The starting design is a 69-residue minibinder that folds as a helix, two strands and a second, much longer helix. Its target is a phage virion morphogenesis protein from bacteria, possibly one domain of a longer chain.

Target sequence: MDRIDIQVDDREVQVALGRARQRLANTRPLMAGIASLMLETVEDAFDQERDPTTGAPWPRLSRRTIEQRSKAKKWPGRILQASGQLAVSVSSTHNDTSATVSTNKVYARIHQFGGPAGRGHKARLPERPYLGLGSRDKTAIVEQVEKHISLTG
Starting binder: QRFVERFRRELNRNFPVVIEFDPNGGGRLRLVFHFFPDLIREALDELQEEFDEEAAAEAAEEEEEEEEQ

In silico complex, binder last:
């Protein structure tokens, strides 16, 4: 690499640093964009039936579960979407310093982490994560921050 | 260019995303990204200091080169 990057006019560097500091004073639009990206990641997890953090496919449904859904005329269909209530309940919010994706369904925890379920905890549900961010999602978030403070432009 | 690489390094080192169980919101599960502008401001301040040091060093080197002629 030649020296042209090192020899950039001091005024240009000072302006760029000053602009970055100014943009850090108003981060709500940045959080709005990040919240949208995170929501898309969660929605994609339901569509693709895979863990957004690892990319791993969710465990398949048991034969018993498929038979039960077939009787109710809800199979073929998507994993975790027999009624669609969990996927529809996911929403995003943001403030000046955070972006959040959440659900208001009580049964959301057992699917995210797996564990004992049902009456008397006789059943065990496998982990089927839908909240999480993969490496591509993290890269996209970093790019949004860089764009917000004008590092790339 | 160095700021972009430095910023990426700092953000990736401790990517601020957590999954929380919200005890105050009826036990809701949430994915939260926390933005800490003070960390970014500190990185900008460090970059500013490095730039000022390099500018002073370059001025000293230019003076030395003129004397060697």

In the starting pose, the binder's second strand ran alongside a target strand, with backbone hydrogen bonds from Leu29 to target Thr103, Leu31 to Val101 and Phe33 to Ala99. The first helix placed Phe3, Phe7 and Leu11 against the target's C-terminal helix, around Val142, Val145 and Ile149, while Arg8 formed a salt bridge with target Glu146. The second helix ran along another target helix, with Phe35, Ile40, Leu44, Gln48 and Phe51 reaching residues between Val13 and Met31. The glutamate-rich tail had little to do with the interface. No experiment stands behind what follows: the structures and the effects on binding all come from a model. Each trial is compared with the reference, meaning the best design up to that point.

Trial 1 was G27L, at the start of the binder's second strand. Predicted affinity rose plainly, and Leu27 became part of the reference. Gly27 has no side chain and had made no steady contact with the target. Leu27 packed against target Ala108, Arg109, Gln112, Phe113 and Leu131, and its backbone took over the pairing with Thr103 that Leu29 had held. The binder also shifted in its pose, so the side chain may not deserve all the credit, but a greasy residue filling a largely nonpolar pocket is a reasonable explanation.

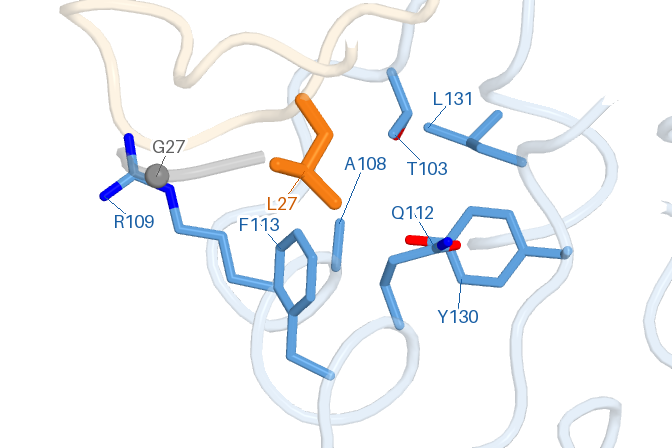
G27L, with the old side chain in gray, the new one in orange and target residues in blue, including Ala108, Arg109, Gln112, Phe113 and Leu131. Only one of the repeated predictions is pictured each time, with dashes for its possible hydrogen bonds; some don't hold up in repeat predictions, and the text doesn't count them.

Trial 2 paired V32D, on the second strand, with L47M, on the second helix. The double change outperformed the reference in silico by a clear margin, and both residues were carried forward. At position 32, valine and aspartate alike touched target Ser98. At position 47, leucine had only grazed Leu17 and Ala20 of the target, whereas methionine packed properly on Leu17. A polar residue next to a serine and a longer nonpolar one on the helix could each have helped, but the two were never separated.

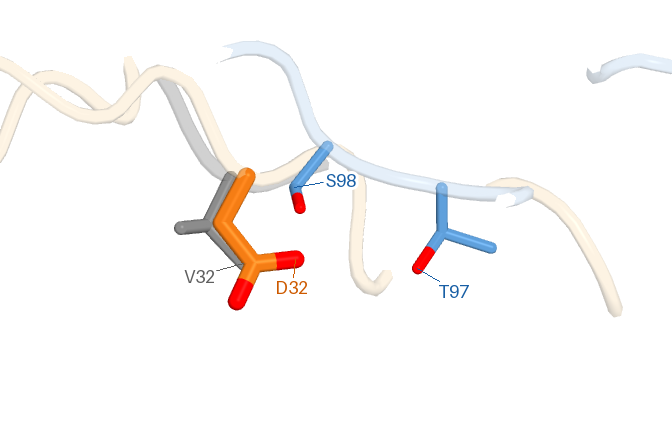
V32D beside target residues Thr97 and Ser98.

Trial 3 was Q48E, on the face of the second helix that meets the target. Predicted binding was essentially unchanged, so the reference kept Gln48. Either side chain packed on target Leu17, and the differences elsewhere were small. The likely reading is that the part of the side chain touching Leu17 matters more here than whether its end is charged.

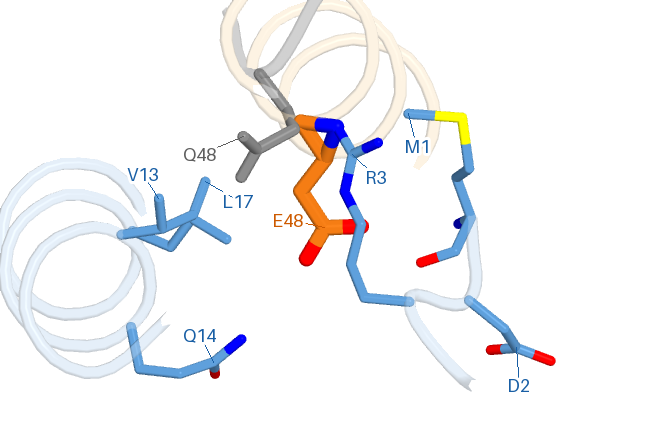
Q48E near target residues Val13, Gln14 and Leu17.

Trial 4 combined R28F, on the second strand, with E66D, far along the second helix. The pair was predicted to be tolerated, with no real gain or loss, and was not adopted. Phe28 touched the same target residues as Arg28 had, Thr100 and Ser102. Asp66 lost a salt bridge that Glu66 had made with target Arg3, and the backbone hydrogen bonds from binder Asp22 and Gly26 to target Arg109 also disappeared. None of this moved the prediction, perhaps because small gains, such as Leu27 reaching Tyr130, offset the losses.

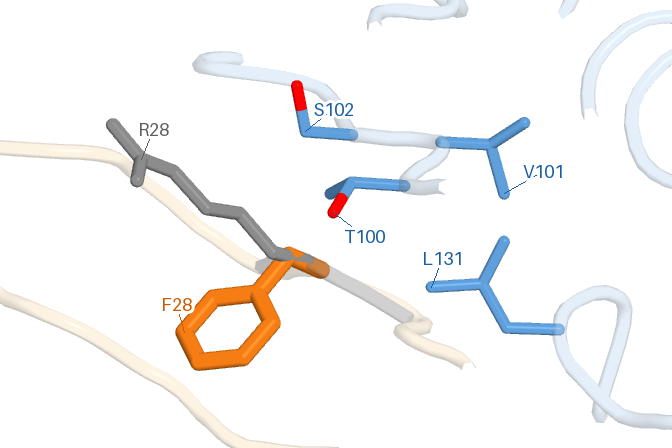
R28F against target residues Thr100 and Ser102, with Val101 and Leu131 nearby.

Trial 5 introduced L29F, in the middle of the second strand, and F33Y, just past its end. Predicted affinity fell, and the reference stayed put. Phe29 kept every target contact Leu29 had made, including the backbone pairing with Val101. Tyr33 still paired with Thr97 but swapped packing on Ile34 and Ile141 for Thr27 and Leu30. One possible reason is that tyrosine's hydroxyl suits a greasy pocket poorly, though the extra bulk at position 29 could equally be to blame.

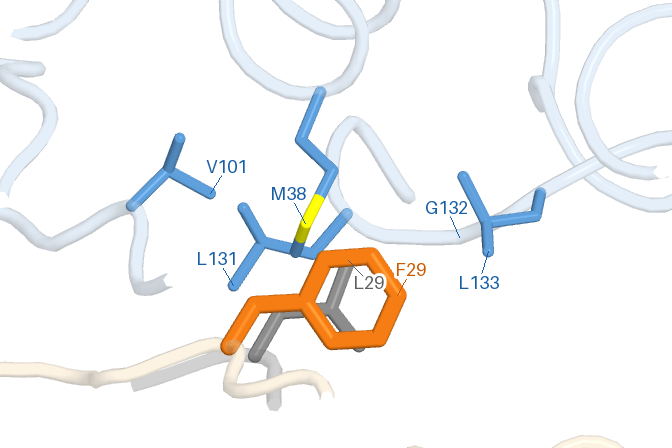
L29F among target residues Met38, Val101, Leu131, Gly132 and Leu133.

Trial 6 brought F36E, near the start of the second helix, together with E66D again. This was predicted to be severely damaging, and the reference was kept. Phe36 had packed on target Thr27, Leu30 and Met31. With Glu36, the model no longer placed the binder with any confidence, so there are no new contacts to compare. E66D had been harmless alongside R28F, which points towards F36E. A negative charge facing a mostly nonpolar patch is the probable problem.

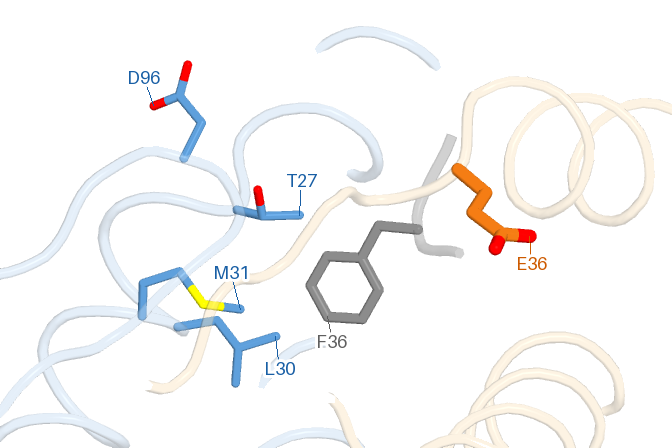
F36E laid onto the earlier design's pose, near target residues Thr27, Leu30, Met31 and Asp96.

Trial 7 tested F7L, on the first helix, with E63D, on the second. It came out level with the reference, which therefore stayed as it was. Phe7 had packed on target Ile141, Val142 and Val145; the smaller Leu7 kept only Val145. Residue 63 had little contact to lose. Phe36 picked up packing on Val145, which may have made up for some of the lost surface.

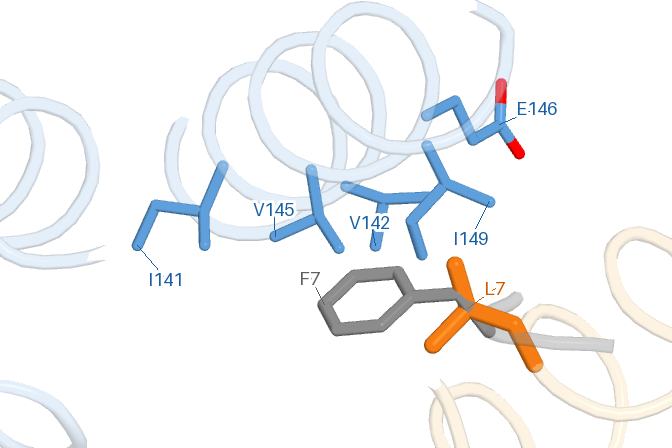
F7L beside target residues Ile141, Val142, Val145, Glu146 and Ile149.

Trial 8 joined L27A, on the second strand, to F33V, just after it. The pair underperformed the reference in silico and was dropped. Ala27 kept its backbone pairing with Thr103 but lost all of the side-chain packing on Ala108, Arg109, Gln112, Phe113 and Leu131. Val33 held on to Met31 and gave up Ile34 and Ile141. Both changes shrank a nonpolar side chain, so lost packing is the natural inference, without saying which position cost more.

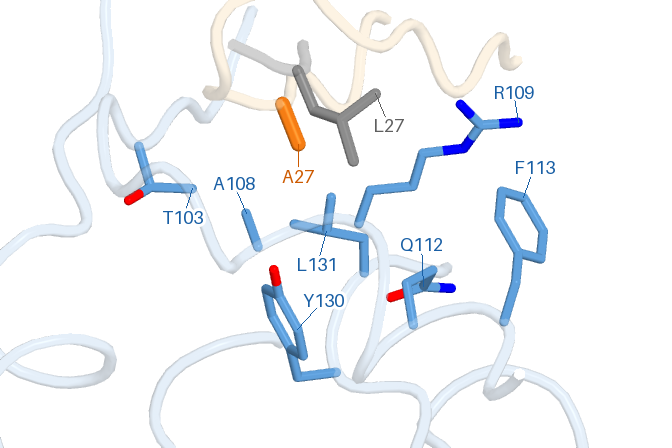
L27A and the surrounding target residues, including Ala108, Arg109, Gln112, Phe113 and Leu131.

Trial 9 put L11M, on the first helix, together with F33Q. Predicted affinity decreased sharply, and neither change was kept. In the reference, Leu11 packed on target Lys138 and Ile141, while Phe33 packed on Met31, Ile34 and Ile141. The model gave no trustworthy placement for the double variant. Methionine is still nonpolar, so the polar glutamine in a greasy site is the likelier culprit, but the changes were not tried apart.

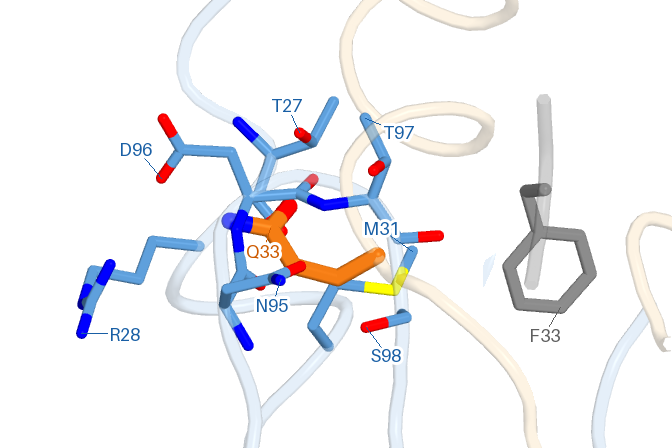
F33Q laid onto the earlier design's pose, near target residues Thr27, Met31, Asp96, Thr97 and Ser98.

Trial 10 was E62R, well along the second helix. Predicted binding held steady, and Glu62 remained. Glu62 had packed on target Ile6, and Arg62 made no lasting contact at all. Even a reversal of charge went unnoticed, which suggests that this spot contributes little.

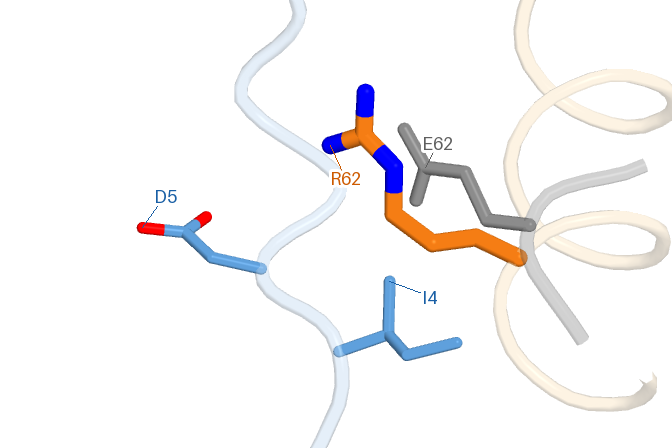
E62R near target residues Ile4 and Asp5.

Trial 11 made two changes on the first helix, F3W and F7T. Predicted binding was greatly improved, and both became part of the reference. Phe3 had packed on target Val145 and Ile149. Trp3 packed on Ile149 and Leu151, and its side chain also formed a hydrogen bond to the backbone of Ile149. Thr7 gave up the contacts of Phe7 with Ile141, Val142 and Val145, keeping only a touch on Ile149. Nearby, Gln1 and Val4 gained packing on Ser150. Tryptophan's ability to pack and hydrogen-bond at once offers a sensible reason, but the smaller residue at position 7 may have been needed too.

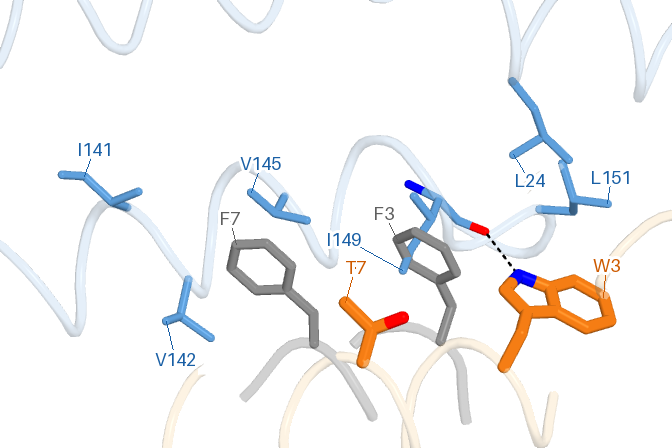
F3W and F7T with target residues Val142, Val145, Ile149 and Leu151.

Trial 12 changed Q1H, at the binder's first residue, and F15M, in the loop after the first helix. The result was a plain drop in predicted affinity, so Gln1 and Phe15 stayed. Gln1 had packed on Ser150 and Leu151 of the target, with a side-chain hydrogen bond to the backbone of Leu151; His1 held none of that. Met15 still packed on Lys138 and Ile141 but lost Val142. The missing hydrogen bond is one plausible cause, and the loss of an aromatic ring at position 15 is another.

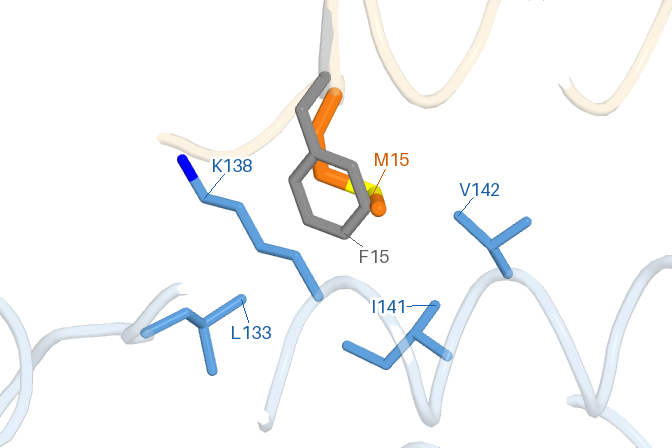
F15M near target residues Leu133, Lys138, Ile141 and Val142.

Trial 13 set L31F, on the second strand, beside F36T, on the second helix. Predicted affinity neither rose nor fell appreciably, and the reference was retained. Phe31 kept the backbone pairing with Ala99 and added packing on Met31 and Ile34, though it lost Leu133. Thr36 gave up all of the steady contacts Phe36 had made. The gain at 31 may have paid for the loss at 36. Uncharged threonine was also far better accepted than glutamate had been at the same position.

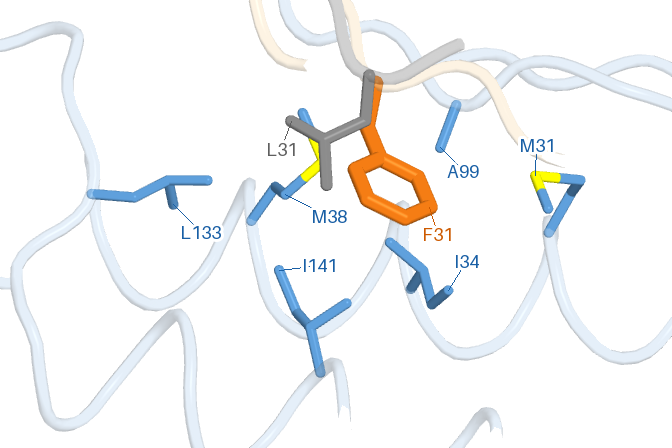
L31F among target residues Met31, Ile34, Met38, Ala99, Leu133 and Ile141.

Trial 14 combined R30K, on the second strand, with M47Y, on the second helix. The pair was predicted to be advantageous by a clear margin, and the reference took up both. Arg30 had packed on target Thr100, while Lys30 made only faint contact around Ser98 to Thr100 and Met38. Tyr47 touched the same residues as Met47: Leu17, Ala20 and Leu151. The contact pattern therefore explains little. An aromatic ring may simply cover that nonpolar patch better, but R30K could have contributed.

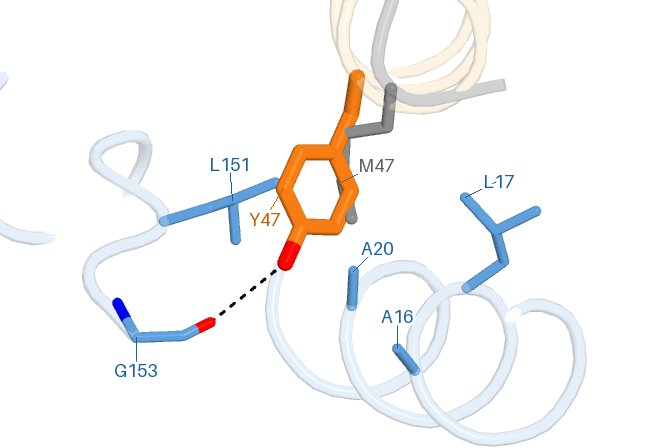
M47Y beside target residues Leu17, Ala20 and Leu151.

Trial 15 placed two tryptophans, F15W in the loop and L31W on the second strand. Predicted affinity fell a long way, and the reference was left alone. Trp15 kept Lys138 and Ile141 but lost Val142. Trp31 kept its pairing with Ala99 and even gained packing on Met31, Ile34 and Val145. The contacts do not account for so large a loss. Too much bulk is a fair guess, since phenylalanine at position 31 had been tolerated in company with F36T.

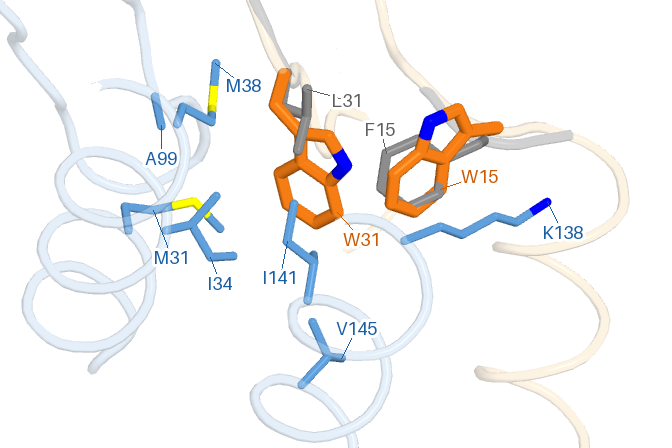
L31W and F15W with target residues Met31, Ile34, Met38, Lys138, Ile141 and Val145.

Trial 16 paired Y47L with A55M, both on the second helix. In the model this weakened binding plainly, and Tyr47 and Ala55 were kept. Leu47 still packed on target Leu17 and Leu151 but no longer on Ala20. Met55 only brushed Asp10, where Ala55 had made no steady contact. The smaller, non-aromatic side chain at 47 probably covered less of the patch, although A55M was never tested alone.

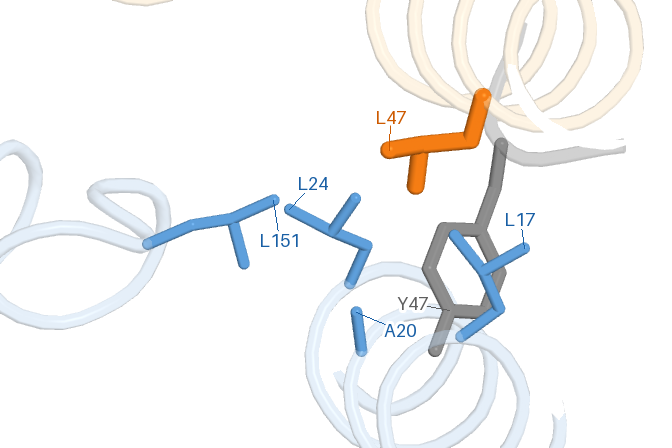
Y47L near target residues Leu17, Ala20, Leu24 and Leu151.

The best design overall was therefore the reference that came out of trial 14. It carries F3W, F7T, G27L, R30K, V32D and L47Y relative to the start, and its predicted affinity is far higher.

Final binder: QRWVERTRRELNRNFPVVIEFDPNGGLRLKLDFHFFPDLIREALDEYQEEFDEEAAAEAAEEEEEEEEQ

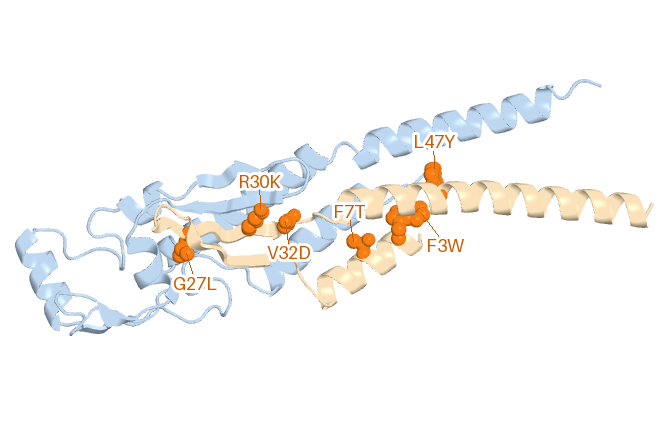
The whole final complex, with the target in pale blue, the binder in pale orange and the side chains that differ from the start as orange spheres.

So what does this target want from a binder? The predictions favor a strand that pairs with target residues 97 to 103, flanked by two helices offering mostly nonpolar side chains. The clearest single lesson is position 27, where leucine beat glycine on its own and fills the site around Arg109, Phe113 and Leu131; the poor showing of alanine, alongside F33V, agrees with that.

On the first helix, tryptophan at position 3 suits the target's C-terminal end, where it can both pack and hydrogen-bond, but its benefit was only seen together with Thr7. Position 7 itself looks adaptable. Gln1 and Phe15 are worth keeping, with the caveat that they were replaced together in one trial and that F15W was tested only with L31W.

Phe33 deserves the most care: tyrosine, valine and glutamine all appeared in losing pairs, so a large, purely nonpolar ring is the safest choice there. Leu29 and Leu11 are best left alone too, though their replacements were always tested alongside a change at 33. Position 31 accepts leucine and apparently phenylalanine, but tryptophan is a risk. On the second helix, tyrosine is the favored choice at 47, and position 36 should stay free of negative charge, even though it may survive losing its ring.

Positions 28, 48 and 62 tolerated the changes tried, so they are better places to adjust other properties than to look for predicted affinity. The main things to avoid are charged or polar groups in the greasy pockets, trimming the side chain at 27, and assuming that more bulk or more contacts will always mean stronger predicted binding.